The target was a C-type lectin domain-containing protein from Unidentata, given here as what may be a single domain: MNQGNCYHVLETQESWNASQNRCLSLGATLAVFGDLEKLIGAMTVREPFNHWIGLHRSSEERWKWPDGTLFKNNFEVEGDGGCAYVKDRAVSSANCAVWKEGLCSLKGLMNHKLCRTT

The starting binder was a nanobody, numbered sequentially along its chain: EVQLVESGGGLVQAGGSLRLFCAASGFTDTVGAMAWLRQAPGKRREWVALIDSNGTTYYADSVKDRFTISRDNAKNTVSLQMNSLKPEDTAIYFCARELSGGGQLWGQGTQVTVSS

Structure prediction before any mutation:
């Protein structure tokens, strides 16, 4: 049951892979979500929004979430990069090596101490 | 001991230029990615520029075409050439280096103040 969307912003700006590893060390992954507007509404506003999310792809492959699930194309991902991030109210992509603050999602871990649904 | 030491900060008038240097000591490998970030008073820390292990450079939109990051692998240094400086560039500038085992090493920072 996934009734709450619990997200945690990492303090460190680092590559996509390093951010994913940091989320994993917290028992999370880089953010997985189905509805971009719900994600934006659930977060404490930080200006500007500019955070790695879980979507990534190798070369010409389709976008995948961290667990390997294929992206359903339910929102647009702009750009030609291999790793996706949320900027303001849109999802874009960049080279996975650049540094951004990661956004971890604790999907299915409603009672996790880092969980903040509101 | 492993350290990053920034230098080259100071006071400069708007429109001027400044070159920051970051010297790494205690490292024996060639390089991971290195970056410059900055933090203005009361603001969150902002990524400014990155040079990856292949030498490819990346810049934040706010500094694109004004700042240039470069690296000297032989000296284990990275520099940031800052041209056409604006008062909003005023900040403490930090050098950071990606560690091979994950995580990052940071310097103590160097103050850049741009007066109008």
């Amino acid at each position: 049951m996934n009734q709450g969307n619990c997200y945690h912003v990492l303090e460190t700006q680092e590559s996509w892979n390093a951010s994913q590893n940091r989320c994993l060390s917290l028992g999370a992954t880089l953010a997985v979500f189905g509805d971009l507007e719900k994600l934006i509404g659930a977060m404490t506003v930080r200006e500007p929004f500019n955070h790695w999310i879980g979507l990534h792809r190798s070369s010409e492959e389709r976008w995948k979430w961290p667990d390997g699930t294929l992206f359903k194309n339910n929102f647009e991902v702009e750009g030609d990069g291999g790793c996706a991030y949320v900027k303001d109210r849109a999802v874009s992509s960049a080279n996975c090596a650049v540094w951004k603050e990661g956004l971890c999602s604790l999907k299915g871990l409603m009672n996790h101490k880092l969980c903040r649904t509101t | 001991e492993v350290q990053l030491v920034e230098s080259g900060g100071g006071l400069v008038q708007a429109g001027g230029s400044l070159r920051l240097f970051c010297a790494a000591s205690g490292f024996t490998d060639t390089v991971g990615a290195m970056a410059w970030l900055r933090q203005a008073p009361g603001k969150r820390r902002e990524w400014v520029a990155l040079i990856d292990s292949n030498g490819t450079t990346y810049y934040a939109d706010s500094v694109k075409d004004r700042f240039t990051i470069s690296r000297d692998n032989a000296k284990n240094t990275v520099s940031l050439q800052m041209n056409s400086l604006k008062p909003e560039d005023t900040a403490i500038y930090f050098c950071a280096r990606e560690l091979s085992g994950g995580g990052q090493l940071w310097g103590q920072g160097t103050q850049v103040t741009v007066s109008s």

All structures and effects on binding were predicted by computer, and none was measured.

In the first round, L50→I and Y58→D in the binder's CDR2, together with G103→N in CDR3, were predicted to disfavor binding. Neither the starting design nor the variant could be placed reliably on the target, so there were no contacts to explain the difference. The starting design was retained.

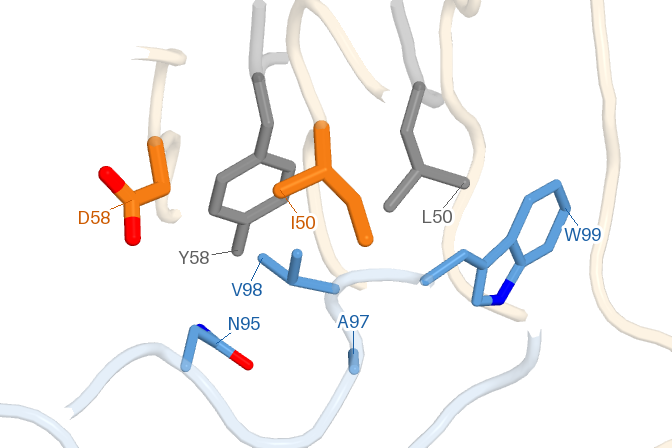
L50→I and Y58→D are shown near target N95, A97, V98 and W99, with old side chains gray, new ones orange and target residues blue, as in the other close-ups. The close-ups each come from a single predicted structure, whose polar contacts are dashed; a bond that most other predictions lack is treated as absent in the text.

When L50→V in CDR2 and G101→Y and Q104→P in CDR3 were introduced, the predicted complex was tighter, and a defined binding arrangement emerged. The binder's V50 rested against target W99, its P104 lay against target E14 and W99, and its Y101 had no consistent partner. Compact nonpolar side chains suit the broad ring of a tryptophan, although the gain could not be assigned to any one change. All three were carried forward.

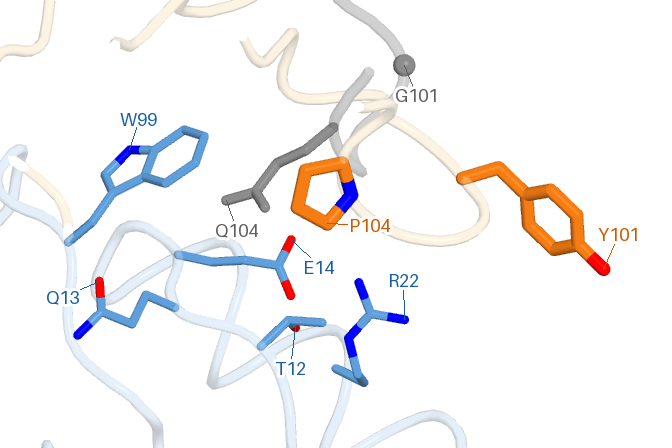
Q104→P and G101→Y are shown with target T12, Q13, E14, R22 and W99.

The CDR3 changes E98→N, G102→S and G103→A seemed to hurt predicted binding badly compared with the best design so far, and were dropped. The binder's E98, despite lying near the like charge of target E14, had hydrogen-bonded to target S15, including its backbone, and leaned on target A18 and W99. The two glycines had grazed target R22, with G103 also reaching target E14. The variant had no dependable placement. Shorter reach at position 98 or crowding at the glycines could each have been responsible.

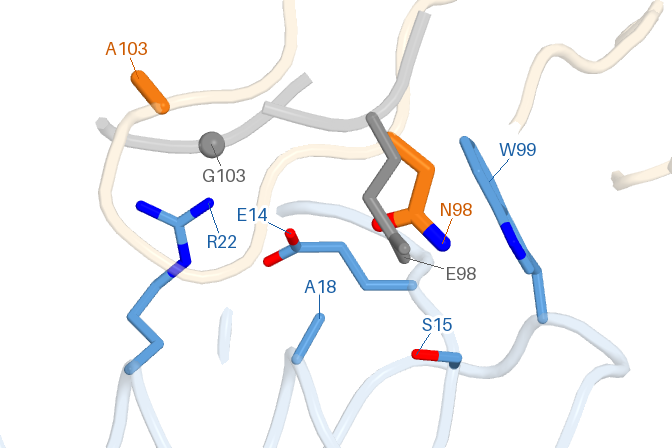
E98→N and G103→A are overlaid on the earlier design's pose, beside target E14, S15, A18, R22 and W99.

S100→P, also in CDR3, made the binder engage the target better in the prediction. The serine had made no lasting contact, whereas the proline's backbone formed a hydrogen bond with N21 in a target helix. Proline restricts the shapes a loop can take, and it may have held the backbone in a position suited to that bond. The change was kept.

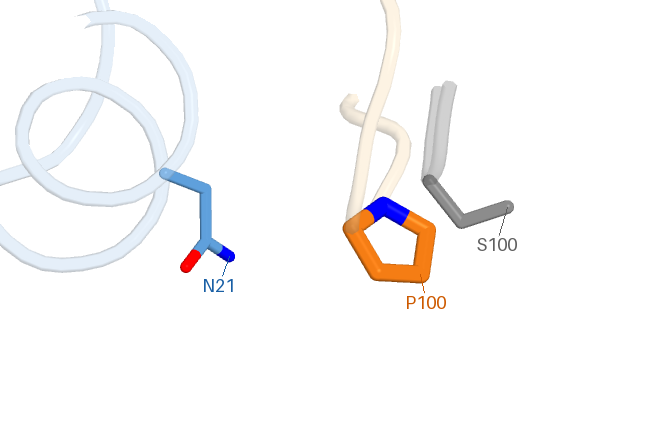
S100→P is shown beside target N21.

P104→L in the binder's CDR3 was predicted to disfavor binding strongly. The proline had nestled against target T12, E14 and W99, but with leucine no convincing complex was found. Both residues are nonpolar, which suggested that proline's compact ring or its hold on the backbone mattered more than hydrophobicity alone. P104 stayed.

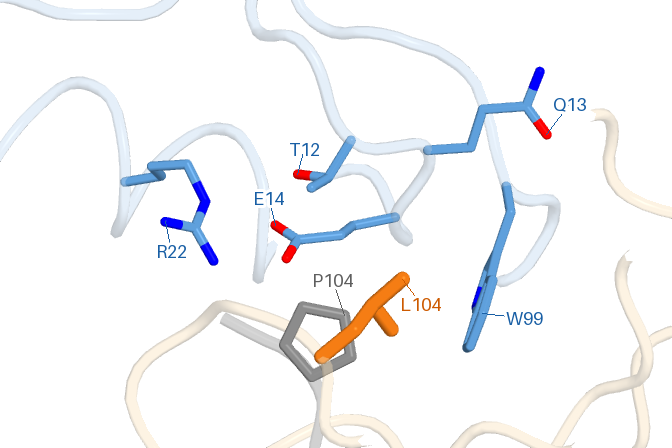
P104→L is shown among target T12, Q13, E14, R22 and W99.

When Y58→T was introduced in CDR2, the modelled complex was much weaker. The tyrosine had lain across N95, A97 and V98 in a target loop, and the threonine variant lacked a well-defined position. Threonine has a hydroxyl too, but it was probably too short to cover the same surface. The tyrosine was retained.

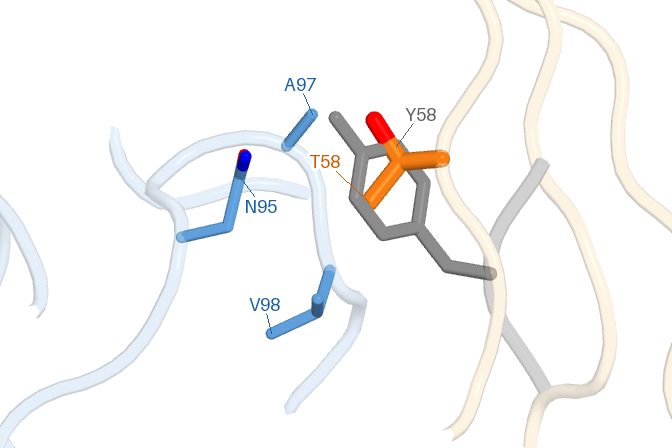
Y58→T is shown with target N95, A97 and V98.

The combination of A35→Q in CDR1, V50→Y in CDR2 and Y101→R in CDR3 appeared to do great harm to predicted binding. The binder's A35 and V50 had both bordered target W99, and its Y101 had by this stage come to rest on target N21. The new design could not be placed with confidence. Two larger side chains may have filled the space that the tryptophan needed, though the loss of the aromatic ring at position 101 could also have contributed. None was adopted.

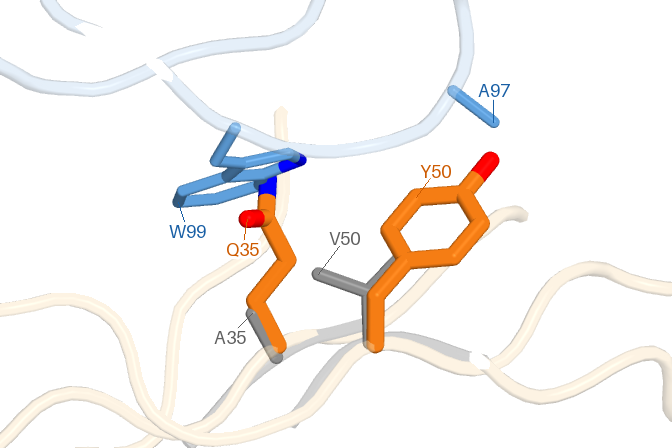
A35→Q and V50→Y are overlaid on the earlier design's pose, near target A97 and W99.

With Y58→Q in CDR2, the binder was expected to bind far worse. The contacts with target N95, A97 and V98 gave way to an uncertain arrangement. Glutamine reaches farther than threonine and can form hydrogen bonds, but a flexible polar chain seemed a poor substitute for a broad, rigid ring. The change was rejected.

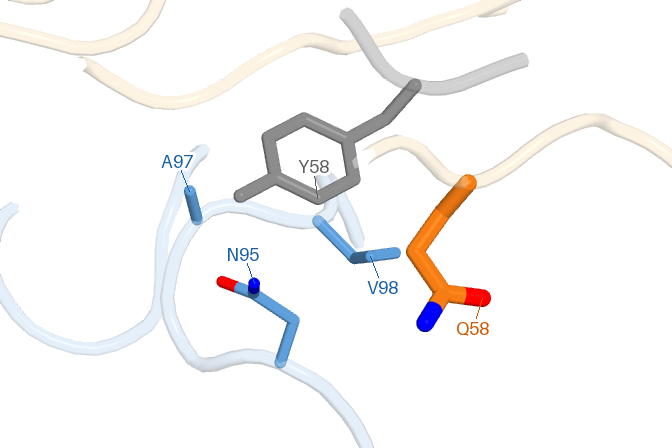
Y58→Q is shown against target N95, A97 and V98.

G103→N, made alone in CDR3, strongly disfavored binding in the model. The glycine had only brushed target E14 and R22, yet replacing it left no reliable complex. A residue with little contact can still be important: glycine fits into tight spaces and permits backbone angles that most residues resist, and either property may have been needed here. G103 was kept.

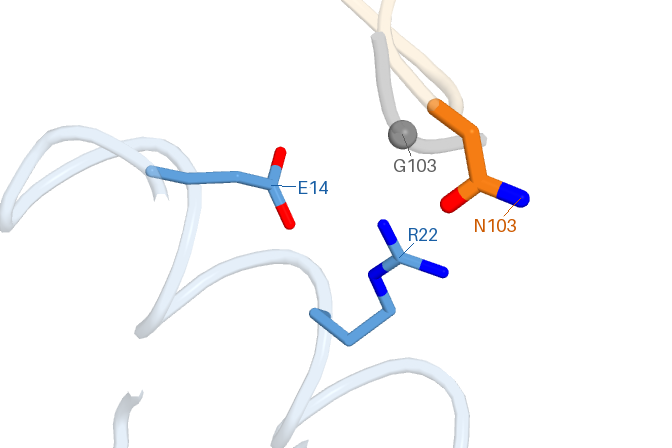
G103→N is overlaid on the earlier design's pose, with target E14 and R22.

When D52→F was introduced in CDR2, the computed complex was far weaker. The aspartate had no regular partner on the target, and the phenylalanine variant found no settled position. No lost contact at this site explained the result, although a bulky ring might have crowded the nearby target loop or disturbed CDR2 itself. The change was discarded.

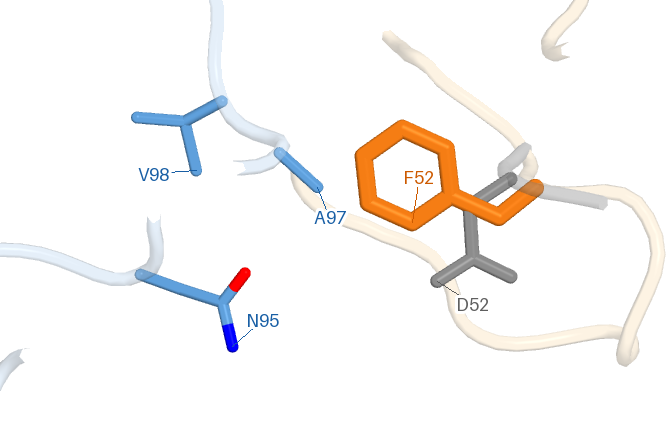
D52→F is overlaid on the earlier design's pose, near target N95, A97 and V98.

The Y58→N change in CDR2 seemed to hurt considerably, as judged by predicted binding. Once more, removing the ring that covered target N95, A97 and V98 left the binder's position in doubt. Threonine, glutamine and asparagine had now each fared poorly, suggesting that hydrogen-bonding ability could not make up for the missing aromatic surface. Y58 remained.

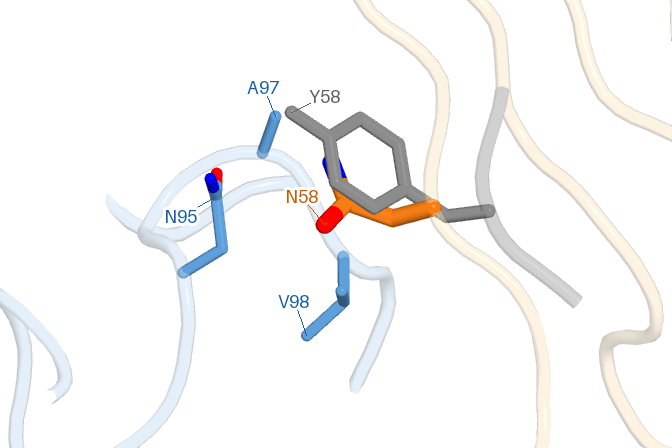
Y58→N is shown alongside target N95, A97 and V98.

Together, L99→H, P100→I, Y101→I and G103→P in CDR3 made the binder bind worse in the prediction, although a defined complex survived. Binder position 99 traded a light touch on target A18 for one on target R22, and both isoleucines lost the contacts their predecessors had made with target N21. The new proline met target T12 in place of E14 and R22. Backbone hydrogen bonds also appeared between binder R45 and target Q13, and between binder G102 and target R22. These gains apparently did not offset the losses, perhaps those at N21, and the set was dropped.

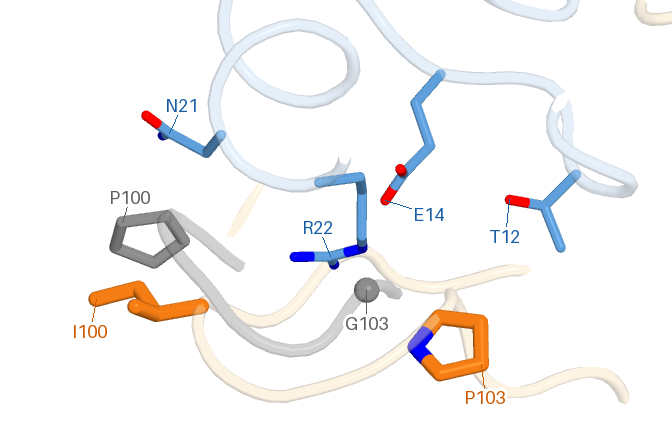
G103→P and P100→I are shown with target T12, E14, N21 and R22.

V50→L, N54→D and Y58→N in CDR2, with Y101→G in CDR3, were predicted to disfavor binding heavily. The changes replaced the binder's V50 at target W99, its Y58 at target N95, A97 and V98, and its Y101 at target N21, while its N54 had lacked a stable contact. No credible arrangement resulted. Since Y58→N had been very damaging alone, little could be learned about the other three, and the best design so far stood.

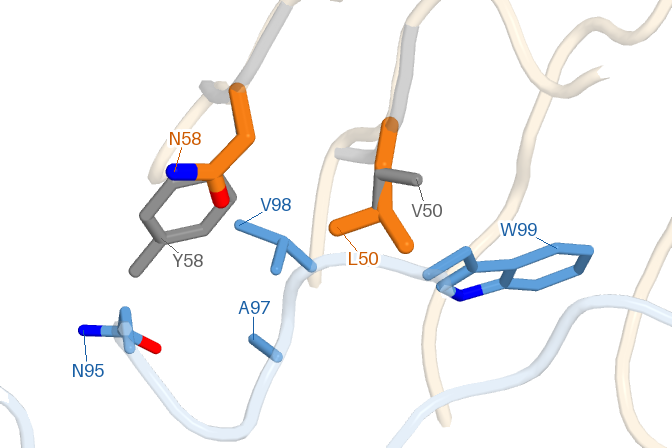
Y58→N and V50→L are overlaid on the earlier design's pose, beside target N95, A97, V98 and W99.

When D52→T was introduced in CDR2, the predicted complex was tighter. Where aspartate had made no persistent contact, threonine lightly touched target A97. A small, uncharged side chain with a methyl group plausibly suited the neighboring alanine better than a carboxylate did, without the bulk of the phenylalanine tried earlier. The contact was faint and may not have explained the whole gain. T52 was carried forward.

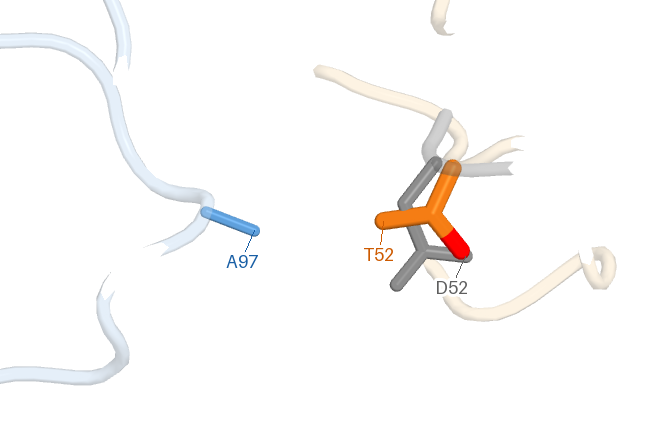
D52→T is shown next to target A97.

The Y101→W change in CDR3 seemed to do essentially nothing to predicted binding. Tryptophan preserved the tyrosine's contact with target N21 and extended to target L24. Either aromatic ring could apparently serve at this site, and the additional contact brought no evident benefit. The best design so far kept its tyrosine.

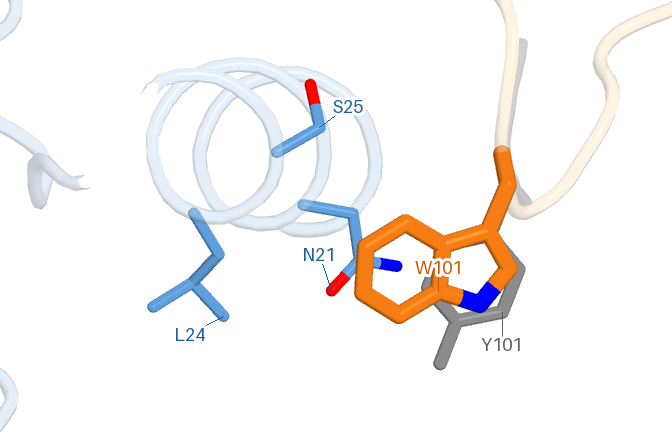
Y101→W is shown with target N21, L24 and S25.

A96→V, L99→I, G103→D and P104→G, all in CDR3, made the modelled binding much worse. The binder's A96 and P104 had flanked target W99, with P104 also against target E14. Its L99 had skimmed target E14 and A18, and its G103 target E14 and R22. The variant could not be positioned reliably. Crowding of the tryptophan, an added negative charge near target E14 and loss of the proline ring were all possible causes that this round could not separate. The changes were set aside.

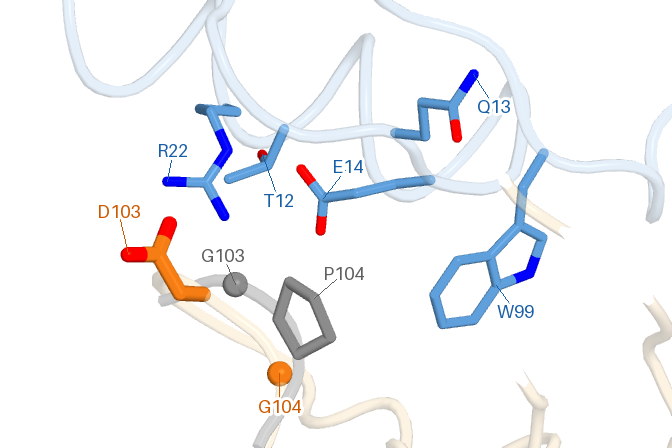
P104→G and G103→D are overlaid on the earlier design's pose, among target T12, Q13, E14, R22 and W99.

G103→L in the binder's CDR3 was computed to disfavor binding sharply. The complex remained defined, and leucine pressed against target R22, which glycine had only grazed. However, the light contact with target E14 disappeared, and binder Y101 lost its hold on target N21. Taken with the asparagine result, this suggested that a side chain here, polar or nonpolar, unsettled the loop. The glycine was retained.

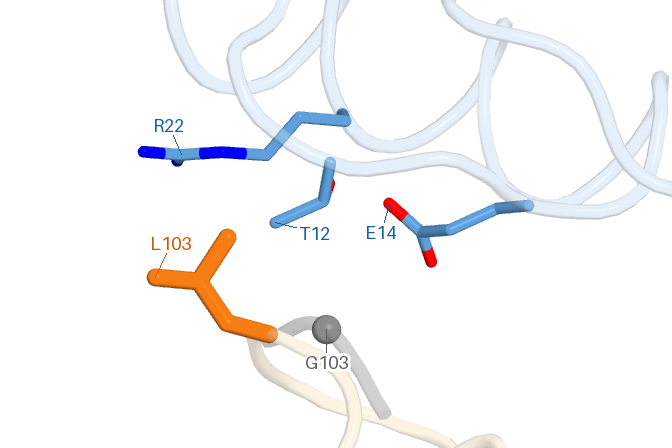
G103→L is shown near target T12, E14 and R22.

When A35→P in CDR1 was introduced with A96→T, Y101→F and G103→N in CDR3, the complex was expected to be far weaker. Both binder alanines had adjoined target W99, Y101 had rested on target N21, and G103 had lain just within reach of target E14 and R22. No trustworthy placement remained. G103→N had caused a large loss by itself, so the other changes could not be judged individually. None was kept.

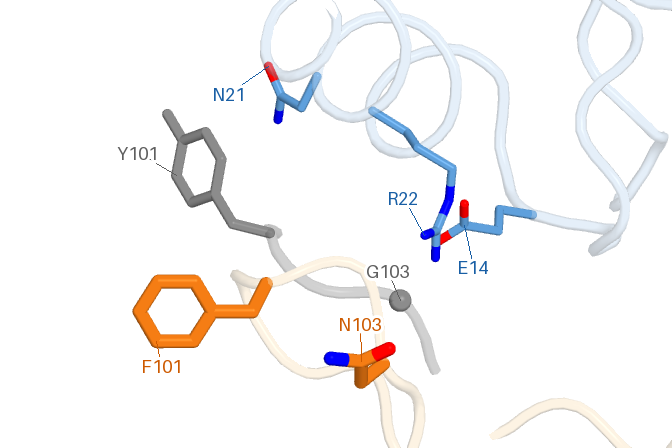
Y101→F and G103→N are overlaid on the earlier design's pose, with target E14, N21 and R22.

The changes T30→S and G32→A in CDR1, T56→S in CDR2 and L99→R in CDR3 seemed to help predicted binding. The first three positions had no sustained contact with the target before or after. Arginine, like the leucine it replaced, made only glancing contact with target E14 and A18. Its positive charge might have complemented that glutamate, but no salt bridge was seen, and the contacts did not explain the gain. All four were carried forward.

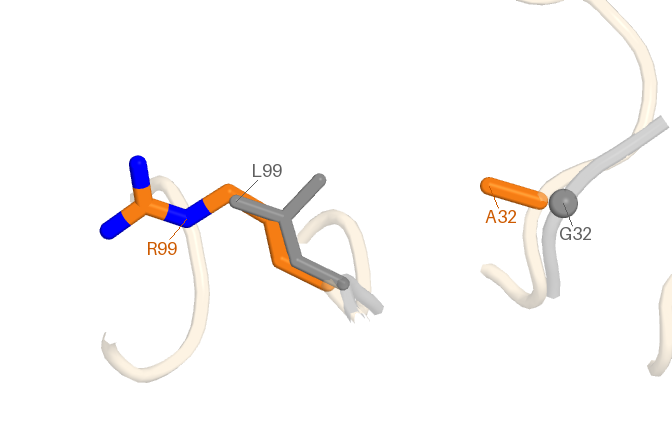
L99→R and G32→A are shown, with no target residue close enough to be drawn.

That variant was the best design overall. It carried T30→S, G32→A, L50→V, D52→T, T56→S, L99→R, S100→P, G101→Y and Q104→P, and was predicted to bind far better than the starting design, with moderate confidence in the modelled interface.

Its sequence was: EVQLVESGGGLVQAGGSLRLFCAASGFTDSVAAMAWLRQAPGKRREWVAVITSNGSTYYADSVKDRFTISRDNAKNTVSLQMNSLKPEDTAIYFCARERPYGGPLWGQGTQVTVSS

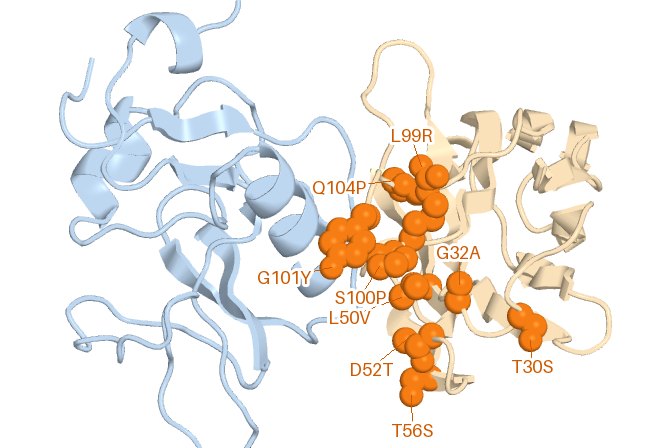
The whole final complex is shown with the target pale blue, the binder pale orange and the side chains that differ from the start as orange spheres.

For this target, the predictions favored a close, largely nonpolar enclosure for target W99, formed by the binder's A35, V50, A96, E98 and P104 with framework residues L37 and W47. W47 also met target V98 and made a backbone hydrogen bond to target Q13. Proline was much preferred to leucine at binder position 104. Designs that enlarged positions 35, 50 or 96 fared poorly, though always with other changes present.

Beside that enclosure, the predictions favored tyrosine at binder position 58, covering target N95, A97 and V98 and hydrogen-bonding to N95, and a small, neutral threonine at position 52. On the helical side of the site, binder E98 lay against target A18 and hydrogen-bonded to the nearby S15. Target N21 was best served by the backbone of a proline at binder position 100 and an aromatic ring at 101, where tyrosine and tryptophan did about equally well. Binder R44 lay against the like-charged target R46, a pairing that was never tested.

The changes the predictions most clearly argued against were smaller polar residues at binder position 58, a bulky ring at 52, leucine in place of P104, and replacement of the glycine at 103, even when the new side chain made a closer contact of its own.